Nanobody edits against a bacterial anti-sigma factor antagonist

The target is a bacterial anti-sigma factor antagonist, possibly one domain of a larger protein. The nanobody's site lies mainly along a helix bearing both charged and aromatic side chains, and extends onto the target's N-terminal segment. All structures and effects on binding described here are computed, not measured.

Target sequence: MNYEVTEENGVTCIKINLKRATVDVVKEFKAFLFDIIDNQQKKKIILDLSNVEFVDSSFLGAVVSGLKKVTSIKGDIKVVELQPPVRAMFELTRLYKVFEIFDNKQDAINSF

Starting nanobody: EVQLVESGGGLVQAGGSLRLSCAASGFIDKDAKMGWYRQAPGKQRVVVASIFPTNSTYYANSVKGRFTISRDNAKNTVYLQMNSLKPEDTAVYYCARALEEGEDFDWSWGQGTQVTVSS

Structure prediction before any mutation:
Amino acid sequence: MNYEVTEENGVTCIKINLKRATVDVVKEFKAFLFDIIDNQQKKKIILDLSNVEFVDSSFLGAVVSGLKKVTSIKGDIKVVELQPPVRAMFELTRLYKVFEIFDNKQDAINSF
Amino acid sequence: EVQLVESGGGLVQAGGSLRLSCAASGFIDKDAKMGWYRQAPGKQRVVVASIFPTNSTYYANSVKGRFTISRDNAKNTVYLQMNSLKPEDTAVYYCARALEEGEDFDWSWGQGTQVTVSS
């Protein structure tokens, strides 16, 4: 299963169970994420990338699209547990200016 | 426009099984995500299971190991096999299709089928 969803203190945590999150999974991931926002009305989302060893710009674009959607209903997506290669991609694309990034999930949950 | 029709609901005793079917009128795009959702009385509609064009699946934690989603593209039909049913599974079950439209998705919903699990 590519995704795990848990709820804690009103915060929805989505764990990505893929070593590589790239263009090949973008359509599936967007459909999954947008369903959580639009049909399940979740506004407080954590994206847990702890198992992800690599991302490309297409996958990051999908995450940005999710942020735009959830922001339109006054919510947010926060990112946790970035491995060094993935953190480097957030720095290269300047996404650390758009997303709040945490080293651990509990800090992200408490920030809502 | 696609029309989705659910069937297979009914009354069943706890521990029993049901198989829900979702038939689409016209052409189902094999690139569409399909899903089952349920709404219990007084609660919001929540996802139960999803199946993607890749045949990758997602299950809500409350149904993992008990429910199985599948599709038969030749019959334009999606199924939900529901085993080990519990009273907590009592709800109206809806079939849904997500078709990519630009940067977003266009959702189609069925009318729903009632599932009632008695103790």
């Amino acid at each position: 299963m590519n995704y795990e969803v848990t709820e804690e203190n009103g915060v929805t945590c989505i764990k990505i169970n893929l070593k590589r999150a790239t263009v090949d999974v973008v359509k599936e991931f967007k459909a999954f994420l947008f369903d959580i926002i639009d049909n399940q009305q979740k506004k407080k989302i954590i994206l847990d990338l702890s198992n992800v060893e690599f991302v490309d710009s297409s996958f990051l674009g999908a995450v940005v699209s999710g942020l735009k959607k959830v922001t339109s209903i006054k919510g947010d997506i926060k990112v946790v547990e970035l491995q060094p290669p993935v953190r480097a991609m957030f720095e290269l694309t300047r996404l650390y200016k758009v997303f709040e990034i945490f080293d651990n999930k509990q800090d992200a949950i408490n920030s809502f | 426009e696609v029309q989705l029709v659910e069937s297979g609901g009914g009354l069943v005793q706890a521990g029993g099984s049901l198989r829900l079917s979702c038939a689409a009128s016209g052409f189902i795009d094999k690139d569409a995500k399909m899903g089952w959702y349920r709404q219990a009385p007084g609660k919001q509609r929540v996802v139960v299971a999803s199946i993607f064009p890749t045949n990758s699946t997602y299950y809500a934690n409350s149904v993992k190991g008990r429910f199985t989603i599948s599709r038969d593209n030749a019959k334009n039909t999606v199924y939900l096999q529901m085993n080990s049913l519990k009273p907590e599974d009592t709800a109206v079950y809806y079939c849904a299709r997500a078709l990519e439209e630009g940067e977003d998705f266009d959702w189609s919903w069925g009318q729903g089928t009632q599932v009632t699990v008695s103790s």

Residues are numbered sequentially along each chain, not by an antibody scheme, and belong to the nanobody unless marked as the target's. Each mutant is made from and compared with the current lead, initially the starting nanobody.

1. This mutant has phenylalanine in place of Tyr59, which rests against target Met1, and glutamate in place of Phe105, which lies across target Lys30, Ala31 and Phe34. It is predicted to bind far worse and has no reliable pose. A charge on a largely nonpolar patch is a plausible cause, though the two edits are not separated.

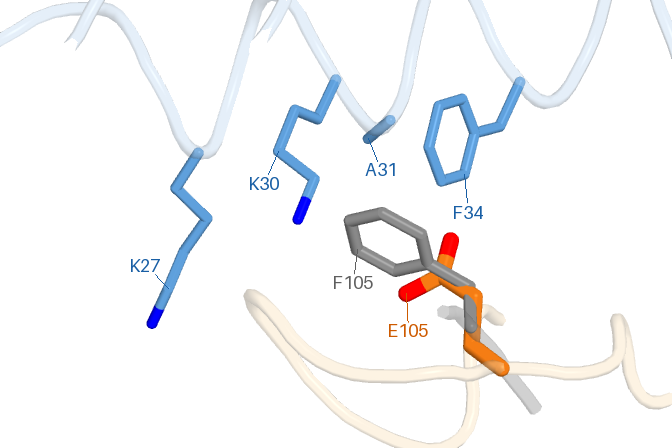
Glutamate (orange) in place of Phe105 (gray), overlaid on the earlier pose, with target Lys27, Lys30, Ala31 and Phe34 in blue. Only one of the repeated predictions is pictured each time, with dashes for its possible hydrogen bonds; the text goes by what most predictions agree on, which may be fewer bonds.

2. Arginine goes in place of Asp104, a CDR3 residue that touches target Phe34, sits near target Asp38 and forms a salt bridge with target Lys69. Predicted binding is much weaker, and the complex cannot be placed with confidence. Facing the lysine with a positive charge probably costs more than relieving the repulsion between aspartates gains.

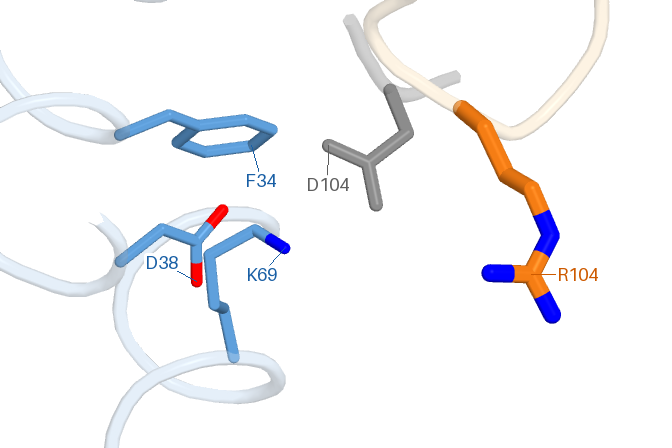
Arginine in place of Asp104, overlaid on the earlier pose beside target Phe34, Asp38 and Lys69.

3. The edits are glutamine in place of Tyr59, next to target Met1, and methionine in place of Glu103, which holds target Lys30 through a salt bridge and a backbone hydrogen bond. The mutant underperforms in silico, and its pose is uncertain. Methionine cannot pair with lysine's charge, but either edit could be responsible.

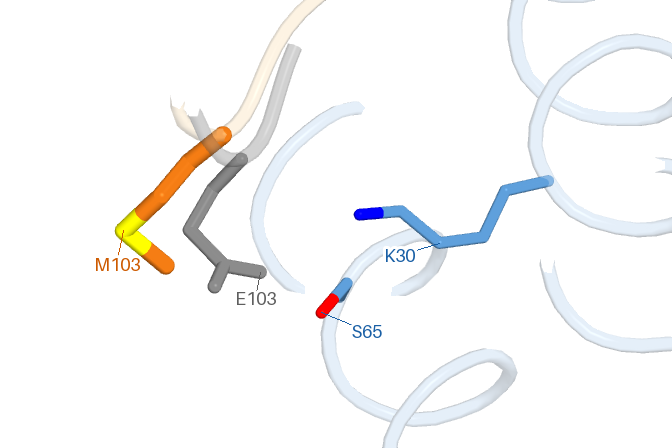
Methionine in place of Glu103, with target Lys30 and Ser65.

4. Methionine goes in place of Tyr58 in CDR2, whose ring nestles against target Met1, Val5 and Phe32. This is a far poorer predicted binder, with no dependable pose. Hydrophobicity alone seems insufficient here, perhaps because a flexible chain cannot reproduce a broad, rigid ring.

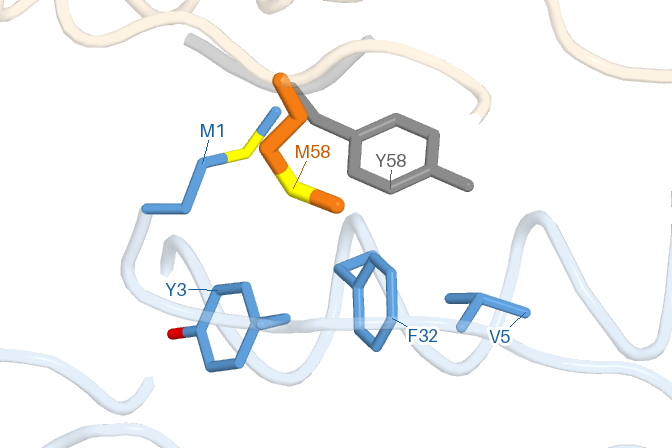
Methionine in place of Tyr58, with target Met1, Tyr3, Val5 and Phe32.

5. This mutant carries tyrosine in place of Lys33, which forms a salt bridge from CDR1 to target Asp35, and asparagine in place of Ser56, which grazes target Asn2 and Glu28. It is predicted to bind better and becomes the current lead. Tyr33 settles against target Ala31, and Asn56 hydrogen-bonds to target Glu28. Together these appear to outweigh the lost salt bridge.

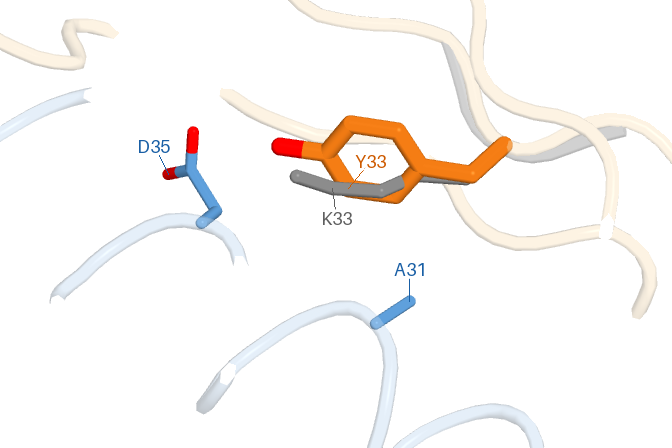
Tyrosine in place of Lys33, with target Ala31 and Asp35.

6. Asparagine goes in place of Phe52, which leans from CDR2 onto target Glu28 and Phe32, and isoleucine in place of Asp104, the partner of target Lys69. Predicted binding is far weaker, and no trustworthy pose emerges. An aromatic surface and a charge pair are removed together, and either loss may explain the result.

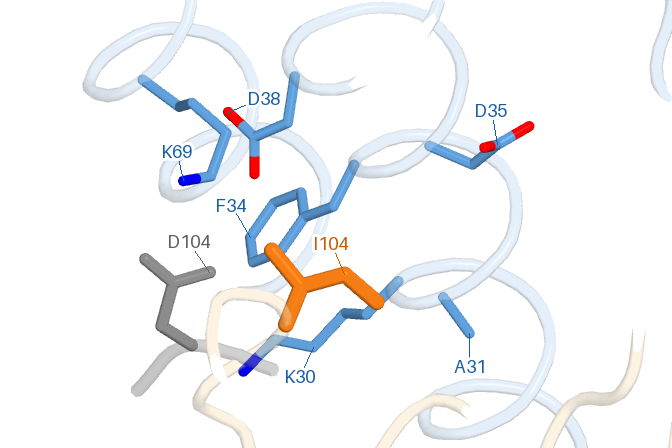
Isoleucine in place of Asp104, with target residues including Phe34, Asp38 and Lys69.

7. The edits are serine in place of Pro53, which makes no consistent target contact, and aspartate in place of Glu103, which now only brushes target Lys30 and Phe34. The mutant outperforms the current lead in silico, and both edits are kept. Ser53 just reaches target Lys27, while Asp103 retains the charge and light contacts of the glutamate. These small differences do not explain the gain.

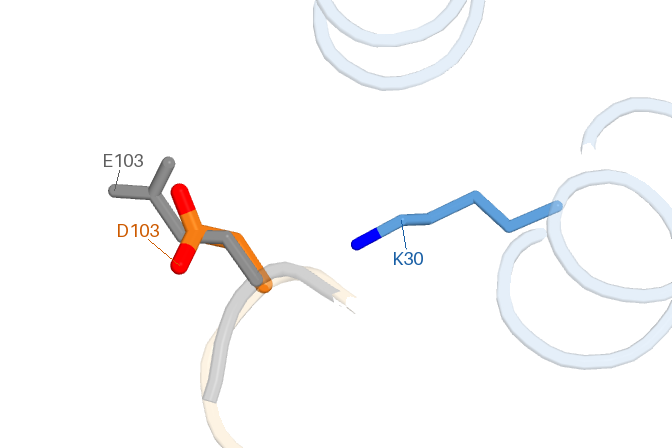
Aspartate in place of Glu103, with target Lys30.

8. This mutant has histidine in place of Ala32, which has no regular target partner, and asparagine in place of Tyr58, which covers target Met1, Val5 and Phe32. It is a much poorer predicted binder. His32 finds no partner either, and Asn58 touches only target Phe32. The reduced packing is the likelier cause, despite a salt bridge gained between Glu100 and target Lys27.

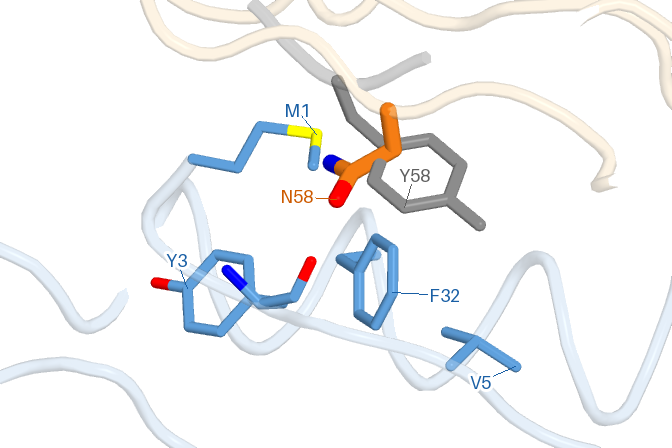
Asparagine in place of Tyr58, with target Met1, Tyr3, Val5 and Phe32.

9. Valine goes in place of Phe52, now against target Tyr3, Glu28 and Phe32, and aspartate in place of Tyr59, which skims target Met1. The mutant is predicted to bind far worse. Asp59 stays marginal, and Val52 reaches only target Glu28. A few contacts form elsewhere, but Tyr37 and Thr54 lose hydrogen bonds to target Asp35 and Glu28 respectively, and Val47 leaves target Gln40. Removing the Phe52 ring may unsettle the wider interface, although Asp59 could contribute.

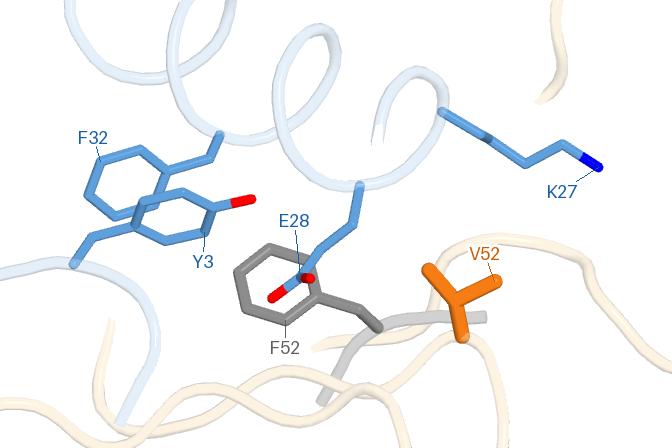
Valine in place of Phe52, with target Tyr3, Lys27, Glu28 and Phe32.

10. Threonine in place of Phe52 and histidine in place of Tyr58 alter both rings that meet target Phe32. Predicted binding is weaker. Thr52 hydrogen-bonds to target Glu28 but misses target Tyr3 and Phe32, while His58 keeps target Val5 and Phe32 but loses target Met1. Tyr33 picks up target Phe32 and Asp35, which may partly offset the lost packing.

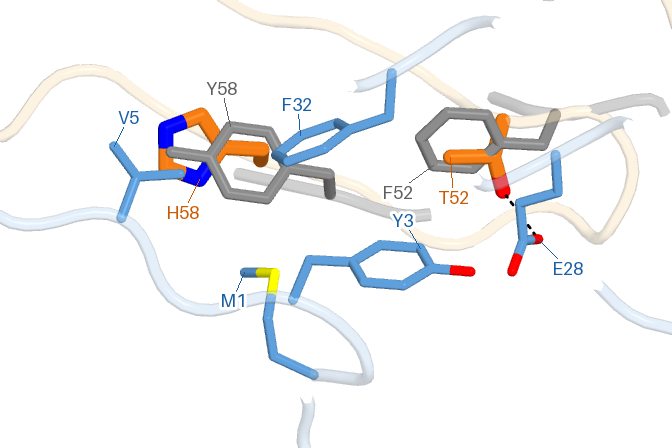
Histidine in place of Tyr58 and threonine in place of Phe52, with target Met1, Tyr3, Val5, Glu28 and Phe32.

11. The edits are serine in place of Thr54, which hydrogen-bonds to target Glu28, and asparagine in place of Tyr58, which spans target Met1, Val5 and Phe32. The mutant underperforms in silico. Ser54 has no lasting contact, and Asn58 trades target Val5 for a hydrogen bond to the backbone of target Tyr3. Phe52 also slips off target Tyr3 and Phe32, suggesting a looser CDR2 fit.

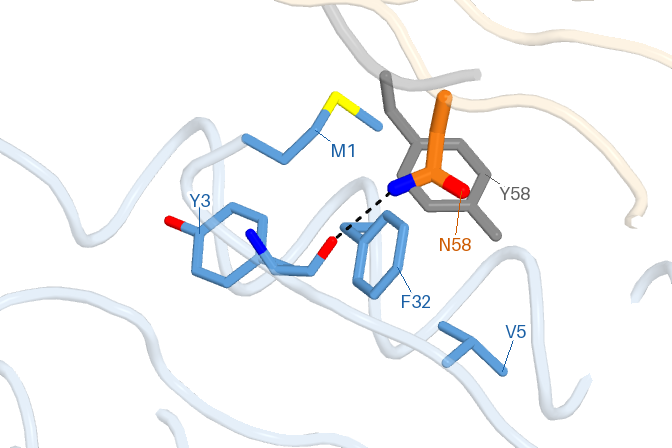
Asparagine in place of Tyr58, shown beside target Met1, Tyr3, Val5 and Phe32.

12. Tyrosine goes in place of Phe105, adding a hydroxyl to the CDR3 ring that sits on target Lys30, Ala31 and Phe34. Predicted binding is much weaker. Tyr105 keeps that packing and adds hydrogen bonds to the backbone of target Lys27 and Ala31, so the contacts do not account for the loss. Burying the hydroxyl may be costly.

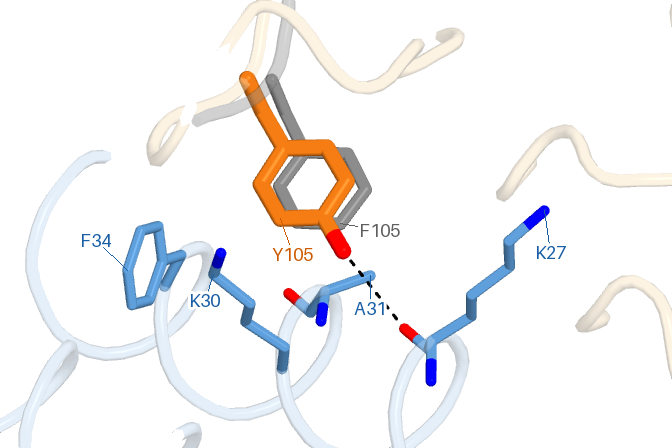
Tyrosine in place of Phe105, with target Lys27, Lys30, Ala31 and Phe34.

13. The sole edit is asparagine in place of Tyr58, the ring against target Met1, Val5 and Phe32. The mutant is a poorer predicted binder. Asn58 touches target Met1 and bonds to the backbone of target Tyr3, and Glu100 gains a salt bridge to target Lys27. These polar gains apparently cannot replace the ring's nonpolar contacts.

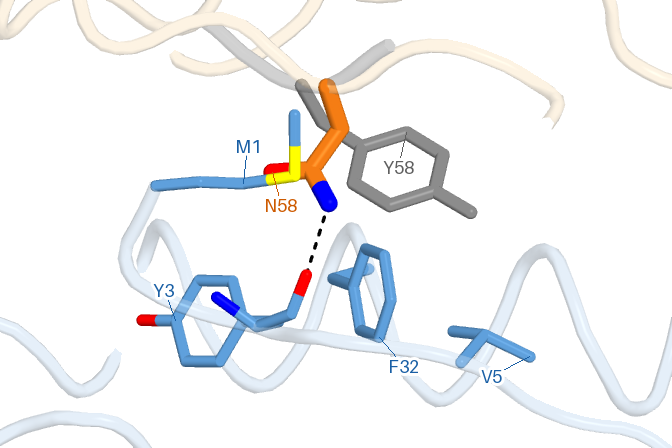
Asparagine in place of Tyr58, drawn with target Met1, Tyr3, Val5 and Phe32.

14. Valine goes in place of Asp29, a CDR1 residue without persistent target contact. The mutant is predicted to bind better and becomes the current lead. Val29 does not engage the target either, though Asn56 now also presses against target Glu28. The effect is probably indirect, perhaps through loop shape or reduced negative charge near an acidic site.

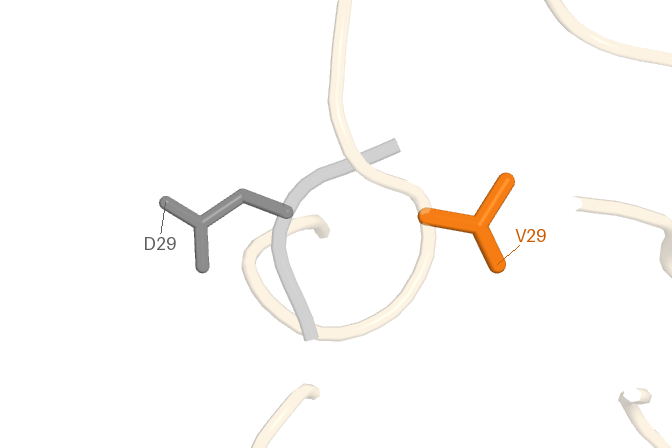
Valine in place of Asp29, with the earlier nanobody overlaid on the new pose and no target residue near enough to draw.

15. Asparagine goes in place of Tyr58, which in the current lead contacts target Met1, Tyr3, Val5 and Phe32. Predicted binding is far weaker. Asn58 touches target Tyr3 and bonds to the backbone of target Asn2 and Tyr3, but loses the ring's other partners. Asp103 gains a salt bridge to target Lys30, while Asn56 loses its packing against target Glu28. Again, polar contacts seem a poor exchange for the ring.

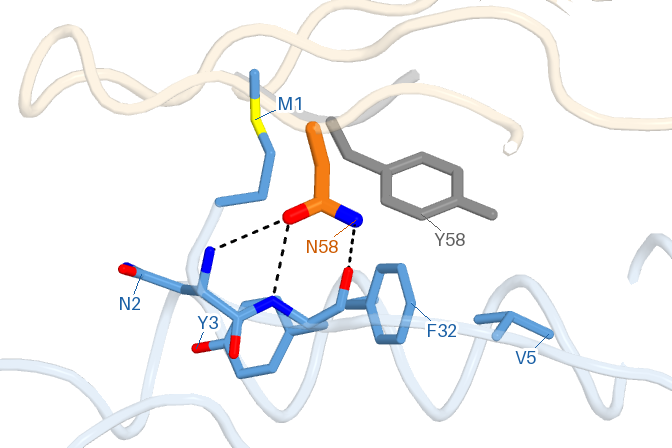
Asparagine in place of Tyr58, with target Met1, Asn2, Tyr3, Val5 and Phe32.

16. Serine goes in place of Thr54, a hydrogen-bond partner of target Glu28. The mutant is predicted to bind worse. Ser54 keeps the bond, but Asn56 no longer packs against that glutamate. Threonine's methyl group may help hold this part of CDR2 in shape.

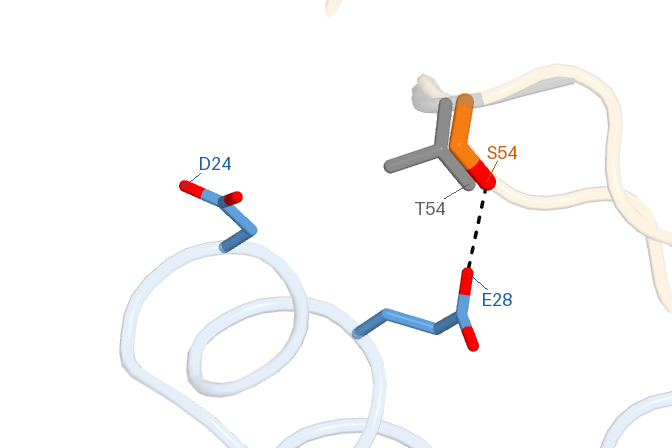
Serine in place of Thr54, with target Asp24 and Glu28.

The best design overall is mutant 14, which carries Val29, Tyr33, Ser53, Asn56 and Asp103. It is a far better predicted binder than the starting nanobody, and its interface is modelled with confidence.

Final nanobody: EVQLVESGGGLVQAGGSLRLSCAASGFIVKDAYMGWYRQAPGKQRVVVASIFSTNNTYYANSVKGRFTISRDNAKNTVYLQMNSLKPEDTAVYYCARALEEGDDFDWSWGQGTQVTVSS

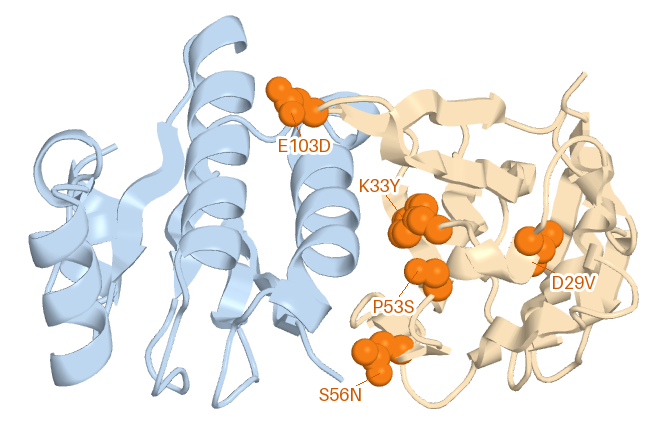
The final complex, with the target in pale blue, the nanobody in pale orange and side chains that differ from the start as orange spheres.

Against this target, the predictions favor three aromatic anchors: Phe52 and Tyr58 around target Phe32 and the N-terminal segment, and Phe105 on target Lys30, Ala31 and Phe34. Around them, they favor Thr54 and Asn56 as hydrogen-bond donors to target Glu28, and acidic side chains at 103 and 104 near target Lys30 and Lys69. Tyr33 with Asn56, and Ser53 with Asp103, are supported only as pairs, whereas Val29 helps on its own. Tyr37, Val47, Trp107 and Trp109 cover target Asp35, Asn39 and Gln40 in the model but are untested. The predictions disfavor smaller side chains at 52 or 58, a hydroxyl or probably a charge at 105, a positive charge at 104 and serine at 54, even where the edit brings new hydrogen bonds.